# Substitutions in a minibinder against a putative Entamoeba guanine nucleotide exchange factor

The starting design is a three-helix, 66-residue minibinder set against a putative Entamoeba guanine nucleotide exchange factor, possibly a single domain of it.

Target sequence: MLYSKEEKRYLYCGNVVKEFITTENTYCEQLGVVENLIHQPLIKQEKPLLTPEQIKLIFGGVSVIYGVNTALLQNLREKLSVYTQSSRFGHIVLTFTPLLRVYSDYCQTYPQVSQLVSSMKVPHPFGTFYKLQMKQAPEHLQRFDLLSLLITPIQRLPRYRLLLKDLLKHLRPSDIDYEDVKKALNEIEKVTSFVNTQSKKQENMEKVVNLYSQIKGIPEDIQLIQPGRELINSTSVLMKQKYVQLTDNGKEIAVLTIPLFNQMKKEPNNLLIKTPTITTNFIEKEMPVDIILFTDIILFVEKNKSLFSGETLQFRLVINIGDAAIFRNNNEIQIRYSEETIKLIFADKENEDLWYNILSDTFVHCHDIIQNLQQRRKSLRY

Starting design: MRRIRHLPDSPIEQFYEFLEVFRELKKEFGGDRERLRREFREAVKEVKPDFPSQNIYELFNIVEEE

Backbone model:
């Protein structure tokens, strides 16, 4: 089946619009969990768990955003079953954009919200309430903590921008929808200018959101996008680490990282009898990866070749800097994390020197922040 | 319905058990890799709740290549 050039263009535009609507539905579902399962039942408590001021700070913005965005979603669903040359998707979004000022306010108050909510984790009575209420959430959302849900409006604006840019790239000035999509994009960009005093932080967050969308295979319980997390730098390296080679009758069965191997032998230790045909050996392997350095984590990804875009990124490993140490010997930078040492091999000495300074500074800064936070707050037990 | 009630003590035997779990799940969910990956994680966590997701997904990639 062949489509004309014009038909293919509108199929692509339709796919972008479908993605906008599908992700809007997911976004509204997440907001709905906060509003309907947490905020409203909290207000109805006979014995208050939070002050009215705390409730307004944490939930006031999300409550408004939920109402606004469910109306947007409903309009999109009612008016856009299929994207055609007569569709007015941009008009629907454009008429929504005056309401985006709530998002600007939300982004500006989020640090205060984040700090307050972090202080109320279990065993705080609100934290216990939250865990109980989340049992009623859809299964795929039940494991999310409150801050993971409250961050979604901050993440949504950059994604609107990306989606509208992508759509506009495939529209022509002669298309009915072109001017309205262009105006809608412009209005979204104006909203981001209200946080101009934080513009570098906002641009960094948009880079992190875009990066997150490019990486496949991130475990669902790893929260890559967080407030205060900033992208610092990235580079290609050879990652070298020890593996355990499992053999059976001289045949390699599997090659496991040491942390994986240790998980598999946890609590096996007492008086195990090894079979004569099964052996384990330690080996070192190198693999090319990109490291992506953030303020508090190091992300390791593999580049996969793509026929069309050049690269896709596959998740390999994330290291929490607070749980790790960095070392240097003559030719290698080493990161000790948990039960493993990971060696980073750079193409030349100049890059190794540069990156040792970058990594060391980041490790020191991250450890200082964590130590200060732990001194100010009691340890959280989860 | 596949359940690991008695996880073997040796890592090689555990690897074979997880490989068999993967093969059974692939029969049901093989058309959807992301769902297969999540189902594998849940099956592993049923017997080892403290098994970190990073390591489970490493194991998934290894058994998937088999």

Residues numbered up to 66 are the binder's; all higher numbers are the target's. Helix 1 lies against target Ile253, Phe261 and Met264, while helix 2 offers arginines to Gly217 and Glu220. The following loop and helix 3 cover a short target helix around Leu260 and reach Pro219. Every structure and binding outcome here is computed, with nothing measured. Each candidate is compared with the parent, the best design so far.

## Histidine in place of Lys45 and Asn55

This candidate is predicted to bind better than the starting design. Position 45, in helix 2, has no steady target contact with either side chain. In helix 3, His55 keeps the asparagine's packing on Pro259 but loses Leu260, while binder Asp9 gains contact with Lys266. These changes do not clearly explain the gain. Both histidines carry forward.

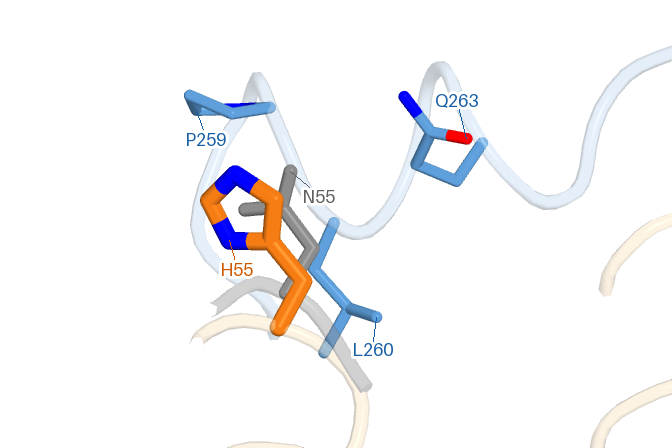
Histidine in place of Asn55 near target Pro259, Leu260 and Gln263, with the old side chain gray, the new one orange and target residues blue. Here and below, any dashes link polar atoms that lie close in one sampled model; a bond that most other predictions lack is treated as absent in the text.

## Glutamate in place of Asp50, leucine in place of Glu58

The pair ranks far worse, and no reliable pose emerges. Loop residue Asp50 only grazes Gln263 in the parent, but Glu58, in helix 3, hydrogen-bonds to both the backbone and side chain of Thr257. Leucine cannot make those bonds, a plausible but unisolated cause. The parent stays.

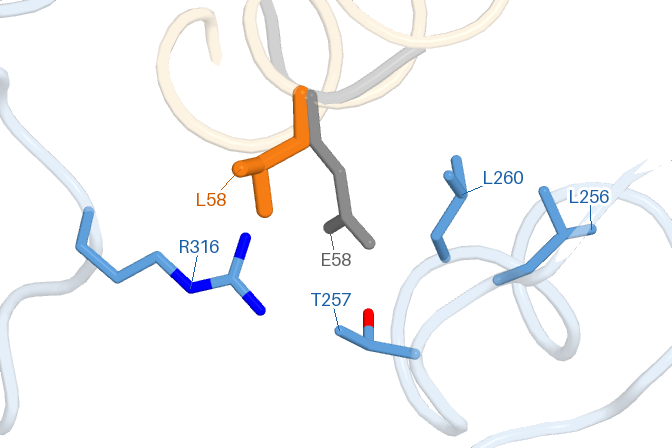
Leucine in place of Glu58, overlaid on the parent's pose, with target Leu256, Thr257, Leu260 and Arg316.

## Leucine in place of Phe51, tyrosine in place of Glu66

This candidate scores far below the parent and is set aside. The parent's loop rests Phe51 on Leu260 and Gln263, and its terminal Glu66 hardly reaches Ile253. Leucine offers less packing surface, but without a dependable pose the cause remains open.

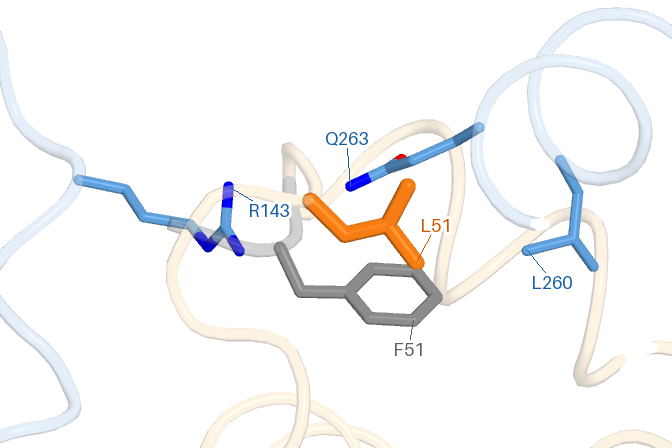
Leucine in place of Phe51, with target Arg143, Leu260 and Gln263.

## Phenylalanine in place of Lys48, threonine in place of Ile62

Together these are predicted to stabilize the complex. Loop residue Lys48 hydrogen-bonds to the Gln263 backbone; Phe48 instead lies across Leu260, Gln263 and Met264, a largely nonpolar patch that plausibly suits a ring. Position 62, in helix 3, remains marginal.

The pose also shifts: Phe51 reaches Pro259 and His55 bonds to Thr257, while Asp9 releases Lys266 and Tyr16 loses its bond to Asp248. Credit cannot be divided, and both substitutions enter the parent.

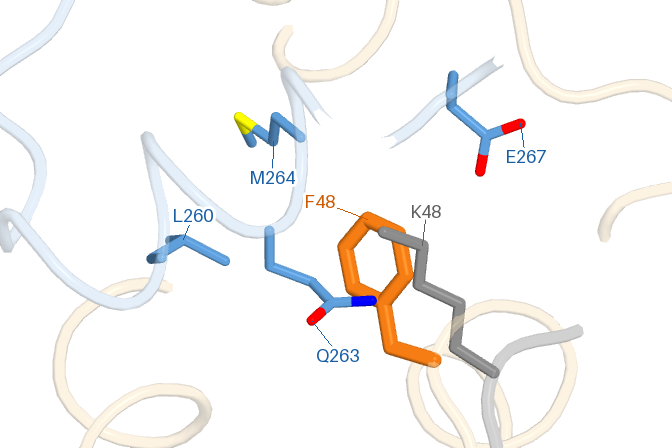
Phenylalanine in place of Lys48, with target Leu260, Gln263, Met264 and Glu267.

## Glutamine in place of Leu7, asparagine in place of Phe51

A much weaker binder is expected, and the parent stands. Loop residue Leu7 has no lasting target contact, whereas Phe51 covers Pro259, Leu260 and Gln263. A small polar amide may suit that surface poorly, although the candidate yields no trustworthy pose to check.

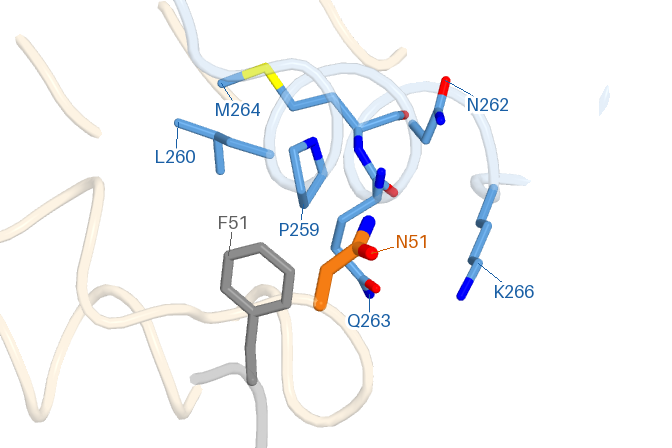
Asparagine in place of Phe51, overlaid on the parent's pose, with target Pro259, Leu260, Gln263 and neighbors.

## Aspartate in place of Pro11, asparagine in place of Thr62

The candidate ranks far worse and cannot be placed confidently. In the parent, Pro11 of helix 1 packs on Phe261 and Met264, while Thr62 merely brushes Val255. Losing proline's compact, nonpolar ring may be the larger cost. Neither substitution is kept.

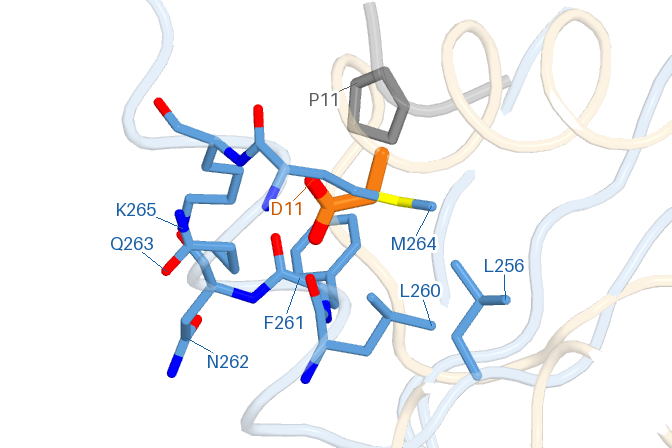
Aspartate in place of Pro11, overlaid on the parent's pose, with target Phe261, Met264 and neighbors.

## Histidine in place of Pro8, threonine in place of Arg37

Predicted binding is far worse, so the parent remains. Pro8 sits in a loop without steady target contact, and Arg37 reaches from helix 2 to Gly217. Threonine may be too short, or losing proline may loosen the loop; with no settled pose, both are conjecture.

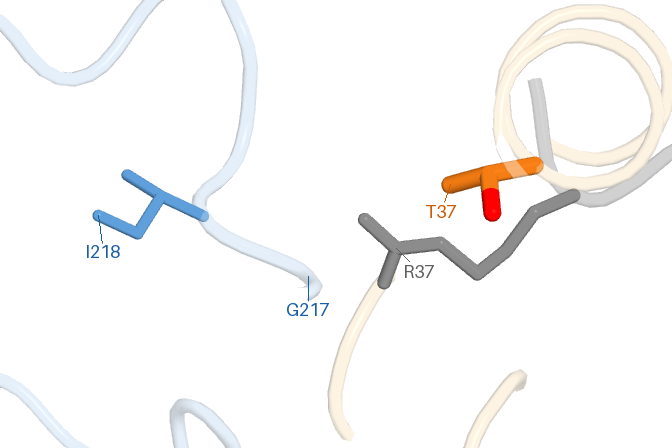
Threonine in place of Arg37, with target Gly217 and Ile218.

## Phenylalanine in place of Tyr57

This single substitution is predicted to destabilize the complex greatly. Tyr57, in helix 3, packs on Pro219 and hydrogen-bonds to Glu220. Phenylalanine preserves the packing but loses the bond. Since only a hydroxyl is removed, its pairing with the target's glutamate appears important. Tyrosine stays.

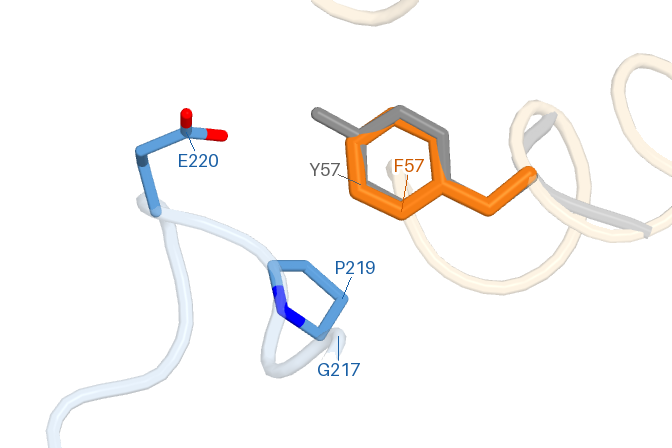
Phenylalanine in place of Tyr57, with target Gly217, Pro219 and Glu220.

## Leucine in place of Phe51, tyrosine in place of Glu66, on the Phe48 and Thr62 parent

This time the pair scores above the parent and carries forward. Leu51 keeps the ring's contacts with Pro259, Leu260 and Gln263, Tyr66 only skims Ile253, and binder Ile12 loses Leu246. The contacts do not explain the gain. The reversal does show that background matters: perhaps Phe48 now supplies enough packing to make a ring at 51 dispensable.

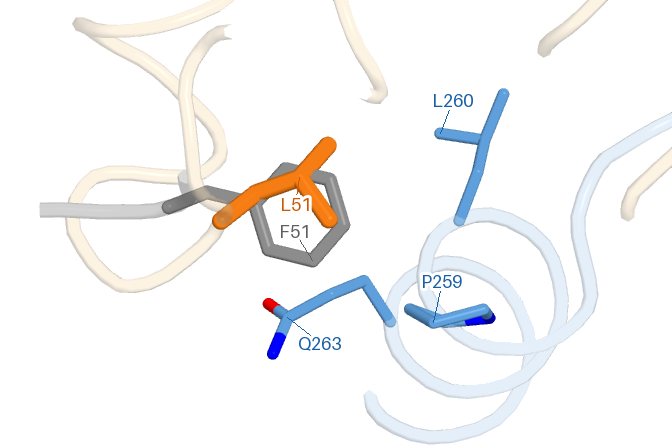
Leucine in place of Phe51, with target Pro259, Leu260 and Gln263.

## Methionine in place of Gln14, lysine in place of Arg37

The candidate is expected to be a much weaker binder and is dropped. In helix 1, methionine retains Gln14's packing on Met264 but cannot reproduce its hydrogen bond to that residue's backbone, a possible cause. Either side chain at 37 scarcely meets Gly217. Elsewhere, Leu51 loses Gln263, while Ser53 gains Pro219 and Glu58 bonds to Tyr243.

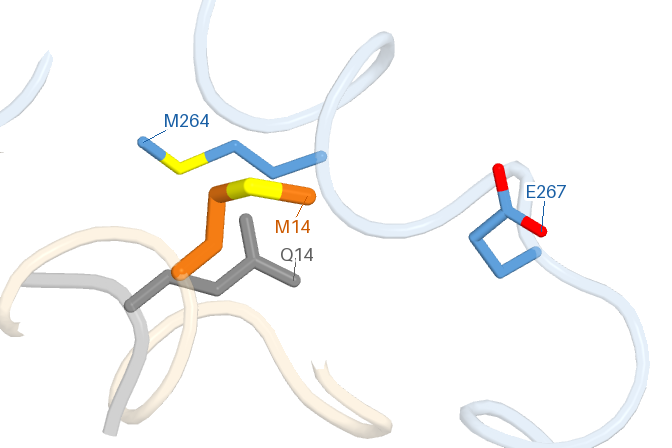
Methionine in place of Gln14, with target Met264 and Glu267.

## Leucine in place of Pro52

This substitution is predicted to bind better and joins the parent. Pro52, in the loop before helix 3, has only a faint contact with Asp221. Leucine extends to Tyr337, and nonpolar packing on that ring probably helps. Glu58 trades a salt bridge with Arg316 for a hydrogen bond to Tyr243, and Ser53's backbone loses its bond to Asp221.

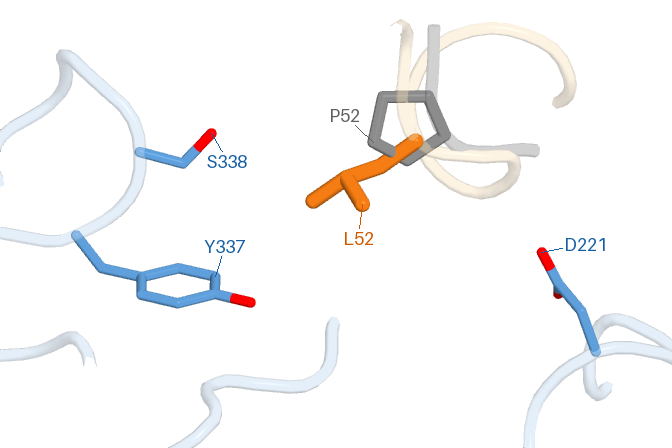
Leucine in place of Pro52, with target Asp221, Tyr337 and Ser338.

## Phenylalanine in place of Tyr57, glutamate in place of Tyr66

The pair scores far below the parent, with no credible pose, and is discarded. Tyr66 has little contact with Ile253 to lose. Position 57 again gives up the hydroxyl that bonds to Glu220, consistent with the result for that substitution alone.

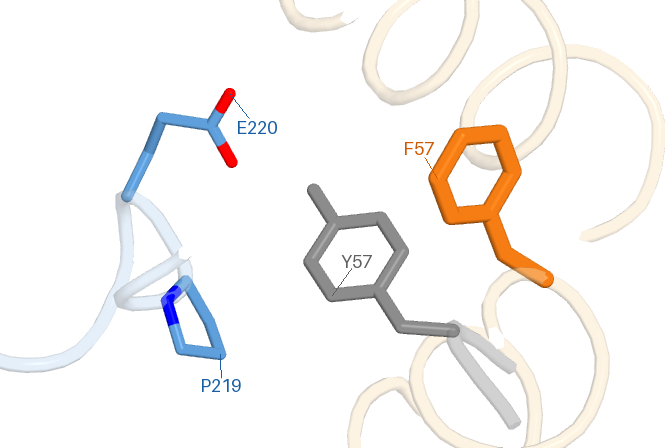
Phenylalanine in place of Tyr57, overlaid on the parent's pose, with target Pro219 and Glu220.

## Lysine in place of Arg41, methionine in place of Phe48

This candidate ranks about level with the parent, which is retained. Lys41, in helix 2, preserves the salt bridge to Glu220 and adds packing there. Met48 covers Leu260, Gln263 and Met264 as phenylalanine does, and Pro11 gains Leu246. Positive charge at 41 and nonpolar bulk at 48 seem to matter more than exact identity.

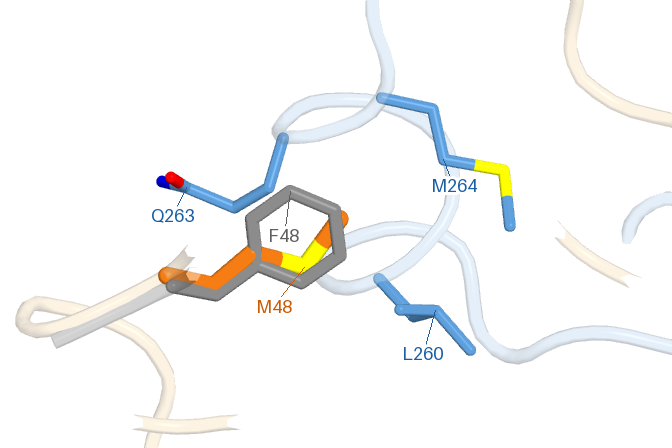
Methionine in place of Phe48, with target Leu260, Gln263 and Met264.

## Valine in place of Pro11, phenylalanine in place of Ser53

These are predicted to destabilize the complex severely, leaving no reliable pose. The parent's Pro11 packs on Phe261 and Lys266, and Ser53, in helix 3, hydrogen-bonds to Asp221. Phenylalanine replaces that small donor with a bulky ring, and valine may not mimic proline's shape. Either could be responsible, and neither is kept.

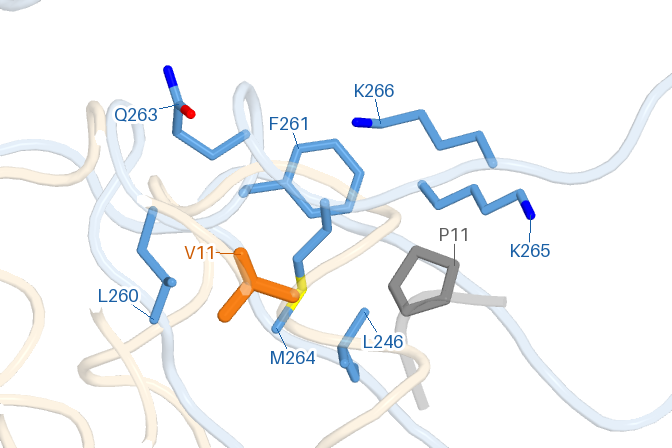
Valine in place of Pro11, overlaid on the parent's pose, with target Phe261, Lys266 and neighbors.

## The best design

The best design carries His45, Phe48, Leu51, Leu52, His55, Thr62 and Tyr66. It ranks far better than the start, with a confidently predicted interface.

Final design: MRRIRHLPDSPIEQFYEFLEVFRELKKEFGGDRERLRREFREAVHEVFPDLLSQHIYELFNTVEEY

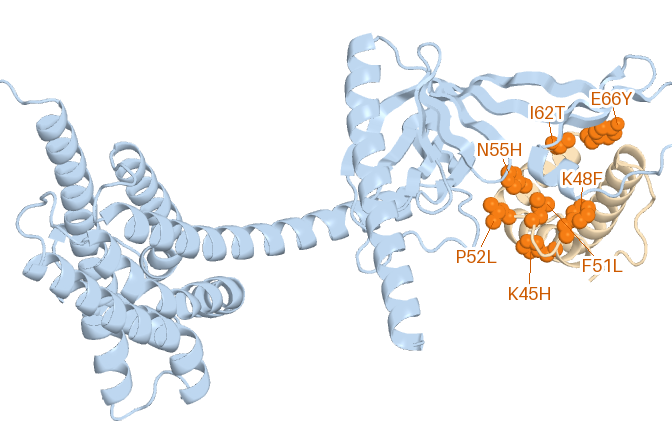
The final complex, with the target pale blue, the binder pale orange and side chains that differ from the start as orange spheres.

## What this target wants

The predictions favor nonpolar coverage of the target's Pro259 to Met264 stretch, with phenylalanine or methionine at binder position 48 and, in that background, leucine at 51. Leucine at 52 adds Tyr337. Ile12, Phe15 and Tyr16 on Ile253, Leu59 on Leu260 and Gln54 at the Val318 backbone also contribute contacts, though none is varied.

At the acidic Glu220 and Asp221, the predictions favor polar partners: most clearly tyrosine at 57, along with a positive charge at 41 and serine at 53. His55 and Glu58 bond to Thr257 and Tyr243, respectively.

The clearest thing to avoid is removing Tyr57's hydroxyl. Paired substitutions also caution against replacing Pro11 or Arg37, putting asparagine at 51, or giving up the hydrogen bonds of Gln14, Ser53 or Glu58. A substitution's predicted effect can reverse when the rest of the binder changes.